User: The target is a helix-turn-helix domain-containing protein from Bacillales: MKLTVKPRLGAVLSKLGWSQSELSRRSGVSQSSISRFDNSERHYDWHVASIMKATGAKYEELFEVKETEEDAE
The starting binder is an antibody Fv: VH: QVQLVQSGAEVKKPGASVKVSCKASGYSITDYETNWVRQATGQGLEWMGWMSADGLETGYAQKFQGRVTMTRNTSISTAYMELSSLRSEDTAVYYCARVIISVDSSSDFRMDVWGQGTTVTVSS VL: QSVLTQPPSVSAAPGQKVTISCSGSSSNIGRGYVYWYQQLPGTAPKLLIYSNNKRPSGIPDRFSGSKSGTSATLGITGLQTGDEADYYCGTLSYDPDLPYVFGGGTKLTVL

Structure prediction before any mutation:
Amino acid sequence: MKLTVKPRLGAVLSKLGWSQSELSRRSGVSQSSISRFDNSERHYDWHVASIMKATGAKYEELFEVKETEEDAE
Amino acid sequence: QVQLVQSGAEVKKPGASVKVSCKASGYSITDYETNWVRQATGQGLEWMGWMSADGLETGYAQKFQGRVTMTRNTSISTAYMELSSLRSEDTAVYYCARVIISVDSSSDFRMDVWGQGTTVTVSS
Amino acid sequence: QSVLTQPPSVSAAPGQKVTISCSGSSSNIGRGYVYWYQQLPGTAPKLLIYSNNKRPSGIPDRFSGSKSGTSATLGITGLQTGDEADYYCGTLSYDPDLPYVFGGGTKLTVL
């Protein structure tokens, strides 16, 4: 059993009605990094913290966490 | 009209540094990401890194982390790539490229305009 | 063993058709857009195809691209001697240590 994590920054921005440029201005994270956020398997802690602070999103809103391979043994 | 013009060829000794310039005309470097790509003689293209349009961040290939620094001077529309601790394996043509990033929901990173290249030769 | 695998060379006669393959994985081509670059001898690369199958302004429609699963294909019809060049595929990669990758390149010879 392991956890899978899927970033959902696009969904957070859609709910807020914000562009990537607006998030960049509010968070101090570059648009280059924001554009790559949902397609990266690693994120800097300061990116995540800055995005959460700017958007008000909780971790569980920014990242979808699921247990995978729950198959019976 | 839109173009990138790079600095001239360089010959360096091992252990030295090189700083390649890339001057943009026909657009503002504050509106686009800039990437750097190199190509050793008879070899393929090798991606080195990006600098964000707003100048807040860079991202480097791990192979170059600690040896490469990408900077810019917006008042003269010029991007720079500096590579230190040069080795003979760093002998290559170095290119800058403008990158268009889609602002829509999909991530589209196209290198649509390239500089003419700067030959860097590292030899004893 | 490049992350993206291309044939080292292809050839065909003027007027003929050729395809150039680019094989990757679920962590690159399977997730992202594929780009193709043409490099004429002694020149910088030039964007030929973006977003899998779109042509920039000025690229004739005899150049085409496609993607299926973890592979991509560049097609060139009506071959001309001026098409003799190296062709590279490129794509984003989920590997944060190498977030953009190129194929090894394919040399097209027009005979």
């Amino acid at each position: 059993m392991k956890l899978t994590v899927k970033p959902r920054l696009g969904a957070v921005l859609s709910k807020l009605g914000w562009s990537q440029s607006e998030l960049s201005r509010r968070s101090g994270v570059s648009q280059s990094s924001i554009s790559r956020f949902d397609n990266s398997e690693r994120h800097y802690d300061w990116h995540v913290a800055s995005i959460m602070k700017a958007t008000g999103a909780k971790y569980e809103e920014l990242f979808e966490v699921k247990e995978t391979e729950e198959d019976a043994e | 009209q839109v173009q990138l013009v790079q600095s001239g060829a360089e010959v360096k000794k091992p252990g030295a540094s090189v700083k390649v310039s890339c001057k943009a005309s026909g657009y503002s470097i504050t509106d686009y990401e800039t990437n750097w790509v190199r190509q050793a003689t008879g070899q393929g293209l090798e991606w080195m890194g990006w600098m964000s349009a707003d100048g807040l961040e860079t991202g480097y290939a791990q192979k170059f982390q600690g040896r490469v620094t990408m900077t810019r001077n917006t008042s003269i529309s010029t991007a720079y790539m500096e590579l230190s601790s040069l080795r003979s394996e760093d002998t290559a043509v170095y290119y800058c490229a403008r990158v268009i990033i889609s602002v829509d929901s999909s991530s589209d990173f196209r290198m649509d305009v390239w500089g003419q290249g700067t030959t860097v030769t590292v030899s004893s | 063993q490049s992350v993206l695998t291309q044939p080292p060379s292809v050839s065909a006669a003027p007027g003929q058709k050729v395809t150039i393959s680019c094989s990757g994985s679920s962590s690159n081509i399977g997730r992202g857009y594929v780009y193709w670059y043409q490099q004429l001898p002694g020149t910088a690369p030039k964007l030929l195809i973006y977003s899998n199958n779109k042509r920039p302004s000025g690229i004739p429609d005899r150049f085409s691209g496609s993607k299926s699963g973890t592979s991509a294909t560049l097609g060139i019809t009506g071959l001309q001697t001026g098409d003799e060049a190296d062709y590279y595929c490129g794509t984003l990669s989920y590997d944060p240590d190498l977030p953009y990758v190129f194929g090894g390149g394919t040399k097209l010879t027009v005979l």
Where do they meet?

Reply: On a polar patch of target helices and loops. Numbering sequentially along each chain, heavy E33, W50 and F109 gather around target S32, S35 and R36, while heavy E57 reaches target S30, S33, W46 and H47. Light Y94, P96 and D97 meet the target loop carrying N39 and R42. All structures and binding outcomes here come from a prediction model and are not measurements.

User: What happens to predicted affinity when heavy V103→D and light Y100→Q are introduced together?

Reply: Predicted affinity rises sharply, making this candidate the best design so far. In CDR-H3, heavy V103 only grazes target Q31. The aspartate rests against target S19, pairs backbones with Q20, and hydrogen-bonds to the side chain and backbone of S21, donors that suit a carboxylate. Light Y100 has no steady contact, whereas glutamine hydrogen-bonds to target R36. Either mutation could contribute, and both carry forward.

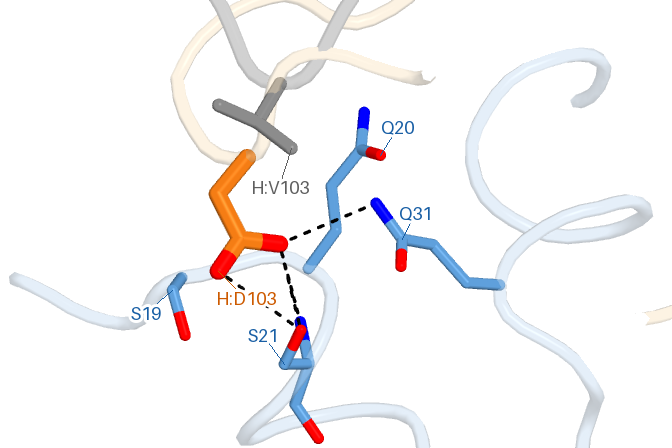
Heavy V103→D, with the old side chain gray, the new one orange, and target S19, Q20, S21 and Q31 blue. The close-ups each come from a single predicted structure, whose polar contacts are dashed; a bond that most other predictions lack is treated as absent in the text.

User: Heavy D54→N would impair modelled recognition of the target. True?

Reply: Not true; predicted recognition stays steady. Either residue at this CDR-H2 position just brushes target S30, so the charge seems to matter little. D54 stays.

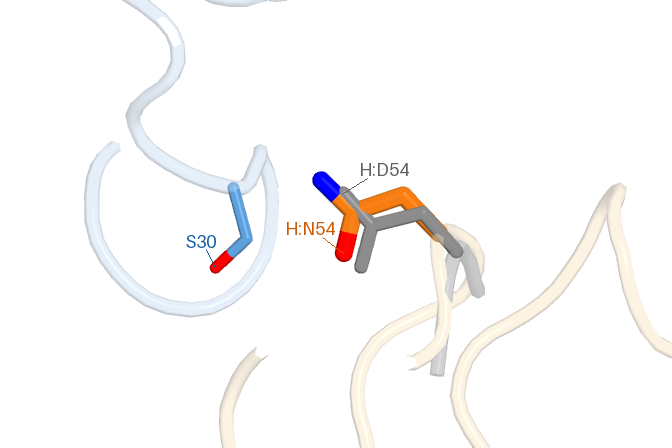
Heavy D54→N beside target S30.

User: Is the candidate with heavy E57→H and heavy S107→T predicted to bind more strongly?

Reply: No, it is predicted to bind far more weakly. Heavy E57, in CDR-H2, hydrogen-bonds to target S30, S33 and H47 and lies against W46, while heavy S107 only skims target S35 and N39. The mutant cannot be placed reliably. Losing the glutamate's network is the likelier cause, though this pair does not separate the mutations.

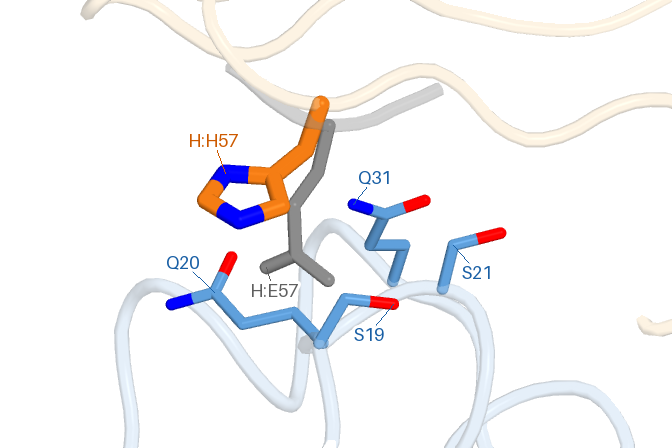
Heavy E57→H, binders superposed, with target S19, Q20, S21 and Q31.

User: Should heavy D103→T be considered a downgrade from the best design so far?

Reply: Yes, a predicted downgrade. Threonine gives up the aspartate's hold on target S19 through S21 and hardly reaches Q20. A short, branched hydroxyl side chain apparently cannot replace the carboxylate.

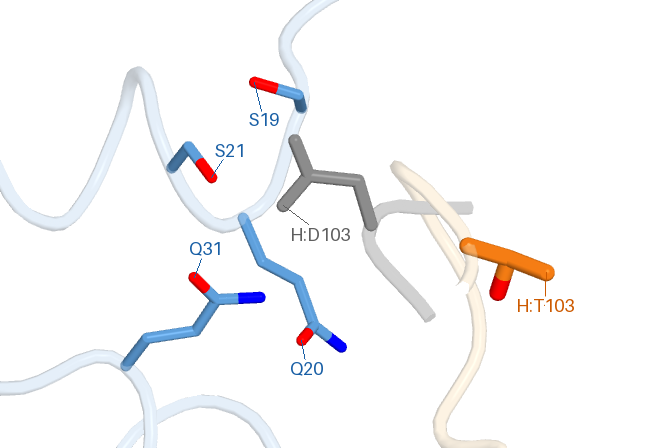
Heavy D103→T with target S19, Q20, S21 and Q31.

User: What happens to computed affinity with heavy E57→M?

Reply: Computed affinity falls steeply, and no dependable binding arrangement emerges. Methionine has the length but lacks the oxygens that accept hydrogen bonds from target S30, S33 and H47, which probably explains the loss.

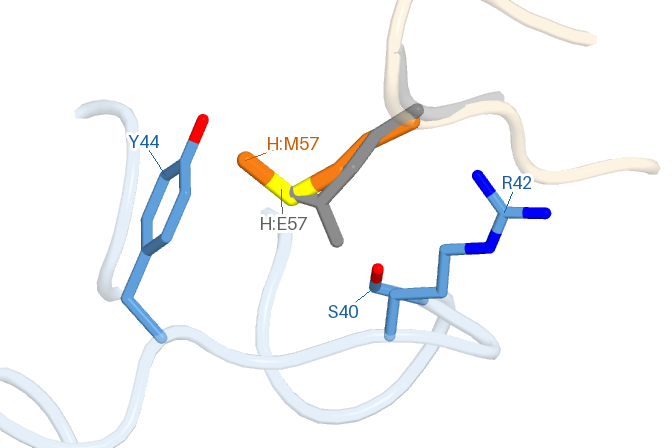
Heavy E57→M, binders superposed, with target S40, R42 and Y44.

User: Heavy R110→G would impair predicted recognition. True?

Reply: True, it is predicted to be badly impaired, and the binder's placement becomes uncertain. Contacts do not explain this, since heavy R110 has no lasting one with the target. It may support the shape of CDR-H3, which flexible glycine could loosen.

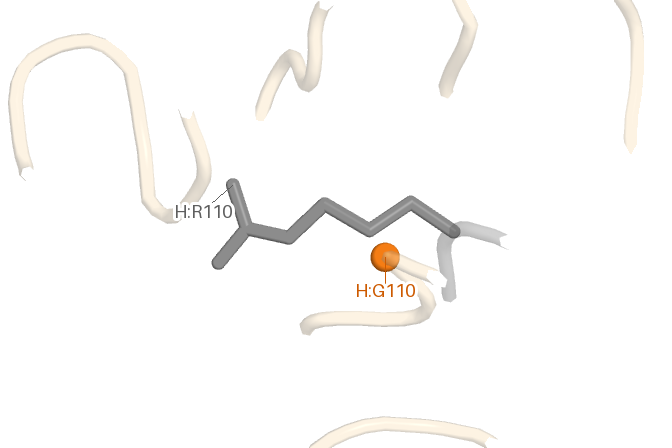
Heavy R110→G, with no target residue near enough to draw.

User: Is heavy S52→R with light L92→F predicted to bind more strongly?

Reply: No, modelled binding is much weaker. Heavy S52 sits at the fringe of target S30 and S32, and light L92 leans on target N39. With both enlarged, the model finds no convincing fit. Crowding is plausible, but either mutation could be responsible.

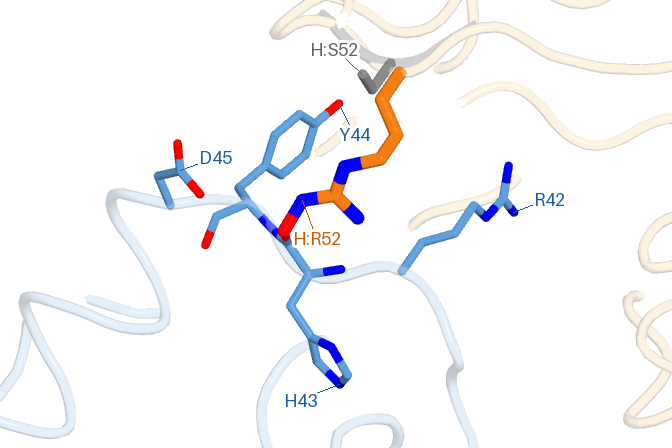
Heavy S52→R, binders superposed, with target R42, H43, Y44 and D45.

User: Would heavy E33→M count as a downgrade?

Reply: Yes, a large predicted downgrade. This CDR-H1 glutamate hydrogen-bonds to target S32 and forms a salt bridge with R36. Neutral methionine leaves the complex without a trustworthy pose, suggesting that these polar contacts anchor it.

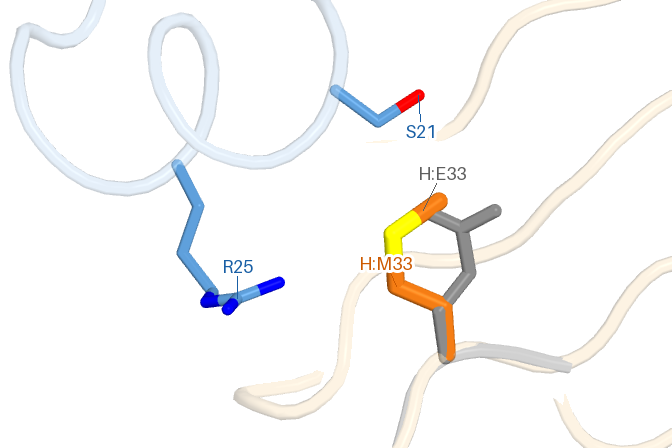
Heavy E33→M, binders superposed, with target S21 and R25.

User: What does light Y94→I do to expected affinity?

Reply: Expected affinity holds steady, and Y94 stays. The CDR-L3 tyrosine lies against target P7, N39, S40 and E41, with a backbone hydrogen bond to E41. Isoleucine keeps only the packing along N39 through E41, which appears to be enough.

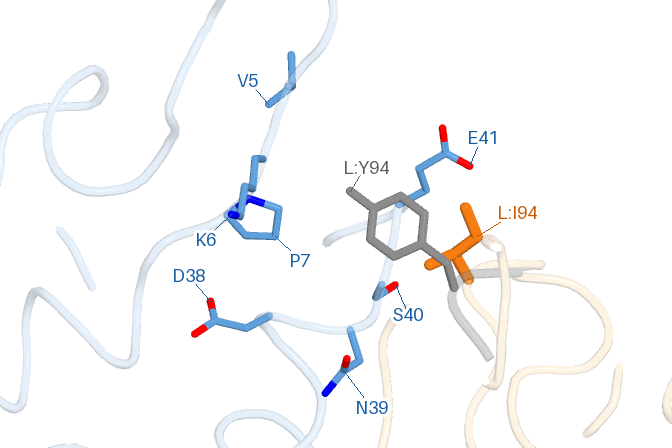
Light Y94→I with target P7, N39, S40 and E41.

User: Heavy E57→D would impair modelled recognition. True?

Reply: True, predicted recognition suffers. Aspartate still hydrogen-bonds to target S30 and S33 but loses H47, W46 and the bond to the S30 backbone. Light Y94 also loses its backbone bond to target E41. The charge is unchanged, so shorter reach is the likely problem.

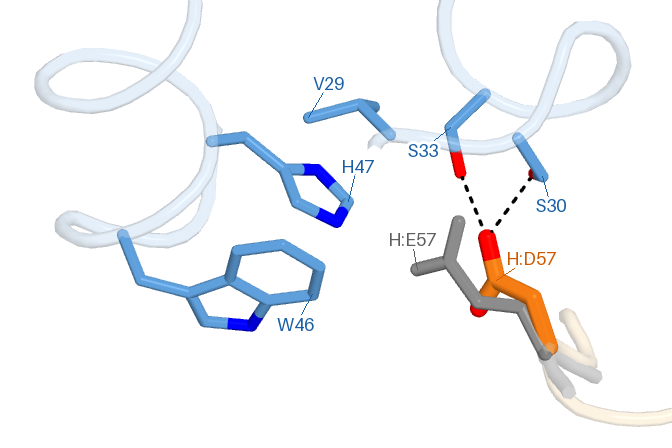
Heavy E57→D with target S30, S33, W46 and H47.

User: Is the light L92→S candidate predicted to bind more strongly?

Reply: Yes, its predicted binding is stronger, and it becomes the best design so far. Leucine merely rests against target N39, whereas serine hydrogen-bonds to it, plausibly a better match for an amide. Elsewhere, heavy I101 gains packing against target S32, heavy D103 bonds to target S19, and heavy S106 to the target S35 backbone. The bonds from light Y94 to target E41 and light Q100 to target R36 disappear.

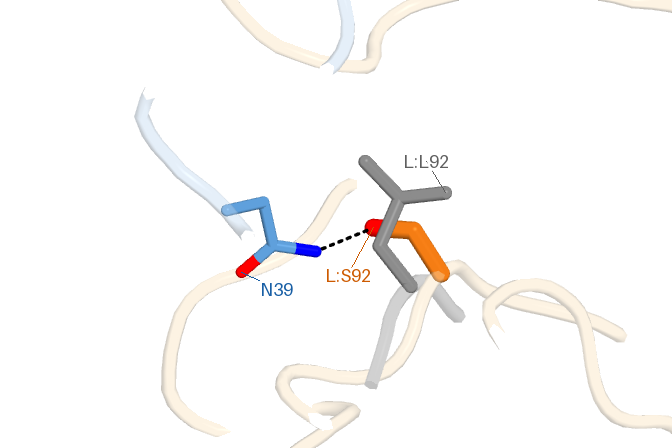
Light L92→S beside target N39.

User: Is heavy E57→D with heavy S102→N a downgrade from that design?

Reply: Yes, a predicted downgrade. The aspartate again keeps target S30 and S33 but misses W46 and H47. Heavy S102 uses its backbone to hydrogen-bond to target Q20, while asparagine only grazes Q20 and Q31. This candidate alone cannot apportion the loss.

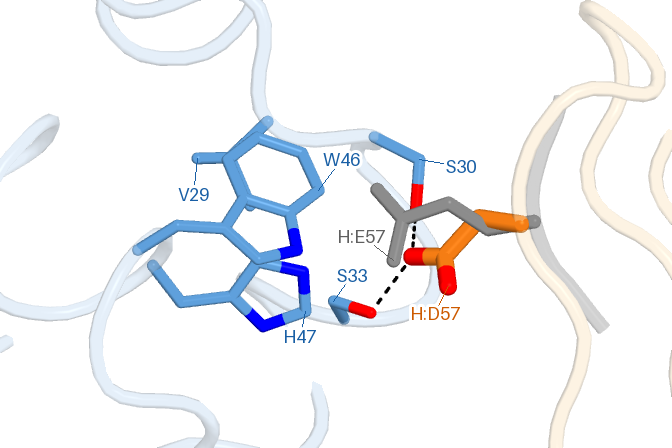
Heavy E57→D with target V29, S30, S33, W46 and H47.

User: What happens to predicted affinity with heavy E57→D alone, now that light S92 is present?

Reply: Predicted affinity falls sharply. The same glutamate contacts vanish, along with light S93's backbone bond to target N39 and light P96's packing against target E41. The shortening is thus harmful by itself. Heavy N102 may have softened the loss in the previous candidate, though its contacts do not show how.

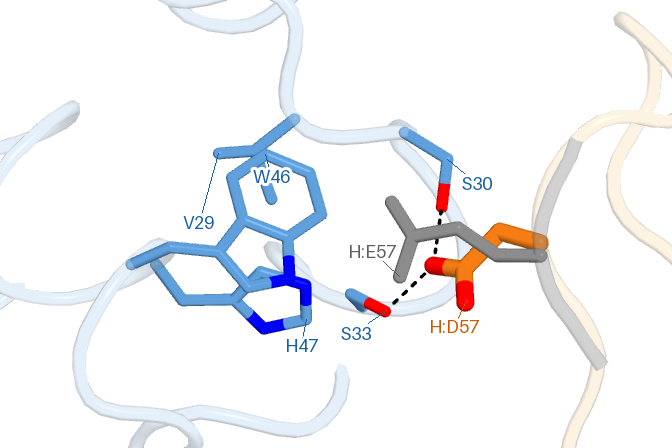
Heavy E57→D among target S30, S33, W46 and H47.

User: Heavy E57→Y with heavy F109→H would impair computed recognition. True?

Reply: True, severe impairment is predicted, with no reliable docking. Tyrosine puts a bulky ring in the glutamate's polar niche, and histidine replaces a phenyl ring lying against target R36. The other results at heavy 57 suggest that mutation could suffice, so the effect of H109 remains unknown.

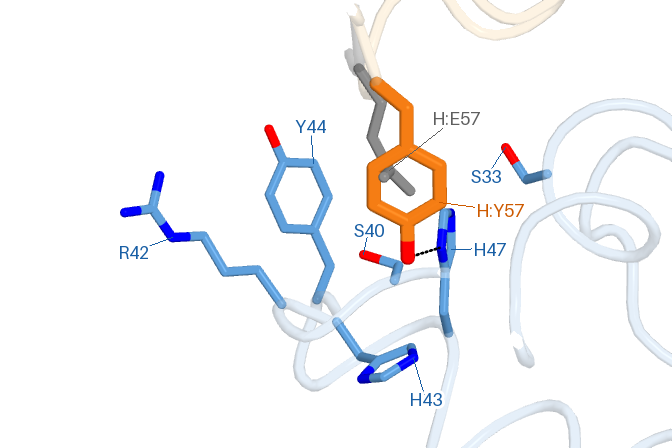
Heavy E57→Y, binders superposed, with target S33, R42, Y44 and H47.

User: Is heavy S106→T predicted to bind more strongly?

Reply: No, modelled binding is comparable, and S106 stays. Serine's hydrogen bond to the target S35 backbone gives way to threonine packing against D38, apparently an even trade.

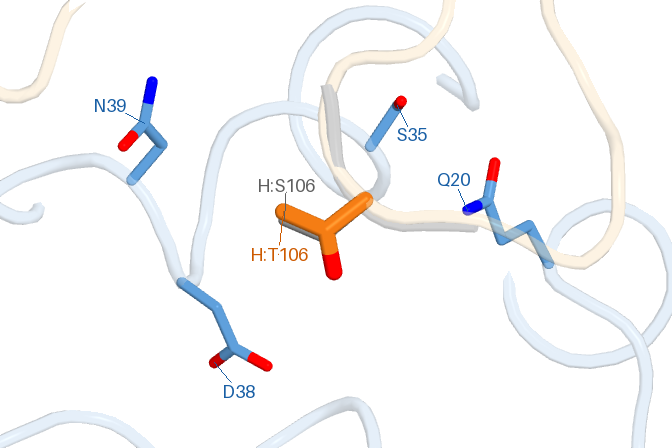
Heavy S106→T with target Q20, S35, D38 and N39.

User: Should heavy I101→L be considered a downgrade?

Reply: Yes, a large one in the predictions. The CDR-H3 isoleucine fits against target Q31 and S32, but leucine keeps only Q31. Hydrogen bonds from heavy D103 to target Q31 and light S93 to target N39 also go. Moving the side chain's branch point may disturb how the loops sit.

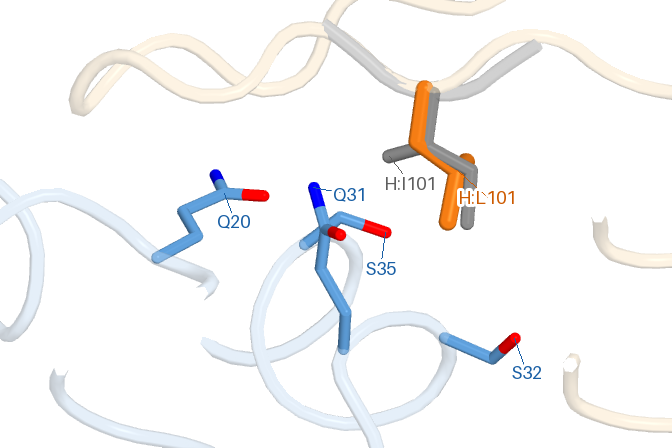
Heavy I101→L with target Q20, Q31, S32 and S35.

User: What happens to modelled affinity with heavy W50→Q and light P96→W?

Reply: Modelled affinity falls greatly, and the binder shifts. Heavy W50 covers target S32 and R36, whereas glutamine scarcely reaches R36. Light P96 lies against target E41 and R42, but its replacement tryptophan meets S32, R36 and Y44. Heavy D54 gains contacts with target S24, S30 and Q31, while heavy I101 loses target S32 and heavy D103 loses its bonds to target S19 and Q20. A ring supplied by the light chain apparently does not restore the fit, though neither mutation is isolated here.

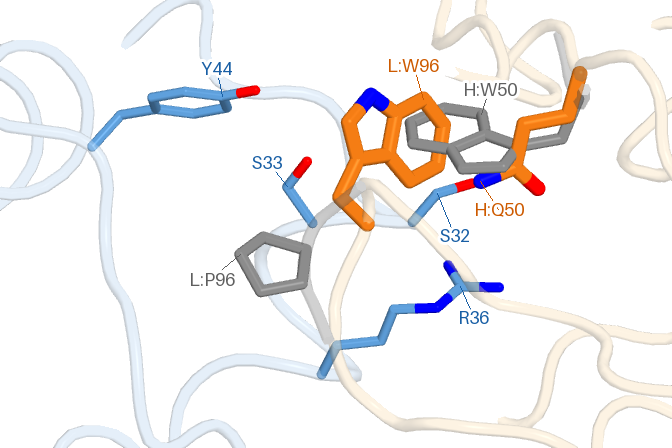
Light P96→W and heavy W50→Q, binders superposed, with target S32, S33, R36 and Y44.

User: Heavy W50→A would impair predicted recognition. True?

Reply: True, predicted recognition is far poorer, with no credible placement of the binder. Alanine removes the broad CDR-H2 ring against target S32 and R36, probably an important platform for the arginine.

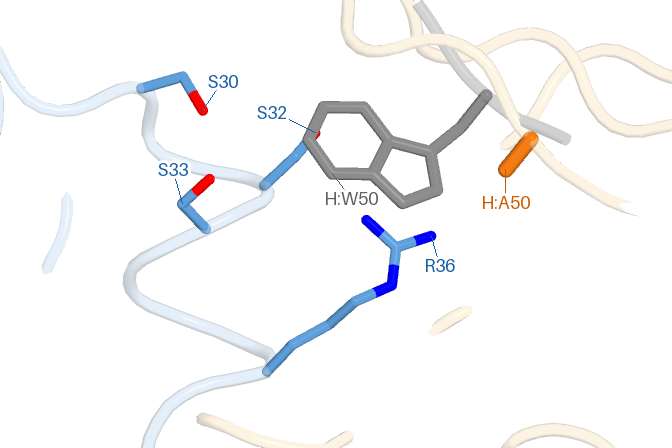
Heavy W50→A with target S30, S32, S33 and R36.

User: Which design is best overall?

Reply: The one carrying heavy V103→D, light Y100→Q and light L92→S, predicted to bind far better than the start.
Its sequence is: VH: QVQLVQSGAEVKKPGASVKVSCKASGYSITDYETNWVRQATGQGLEWMGWMSADGLETGYAQKFQGRVTMTRNTSISTAYMELSSLRSEDTAVYYCARVIISDDSSSDFRMDVWGQGTTVTVSS VL: QSVLTQPPSVSAAPGQKVTISCSGSSSNIGRGYVYWYQQLPGTAPKLLIYSNNKRPSGIPDRFSGSKSGTSATLGITGLQTGDEADYYCGTSSYDPDLPQVFGGGTKLTVL

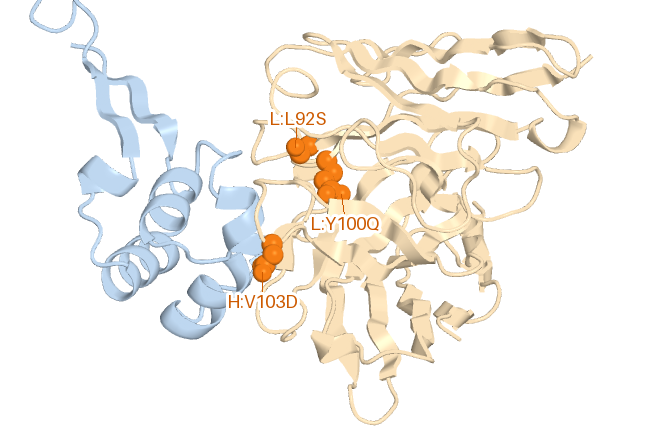
The whole final complex, target pale blue and binder pale orange, with side chains that differ from the start as orange spheres.

User: What does this target want from a binder?

Reply: The predictions favor well-placed carboxylates: heavy E33 for target S32 and R36, heavy D103 for target S19 through S21, and heavy E57, long enough to span target S30, S33 and H47. They also favor a broad aromatic at heavy 50, isoleucine at heavy 101, and a small hydrogen-bonding residue at light 92 facing target N39. Heavy R110 is worth keeping despite having no steady target contact. Heavy 54, heavy 106 and light 94 tolerate the substitutions tried. The predictions argue against neutralizing the anchoring acids, shortening heavy E57, shrinking heavy W50, or treating leucine as interchangeable with heavy I101.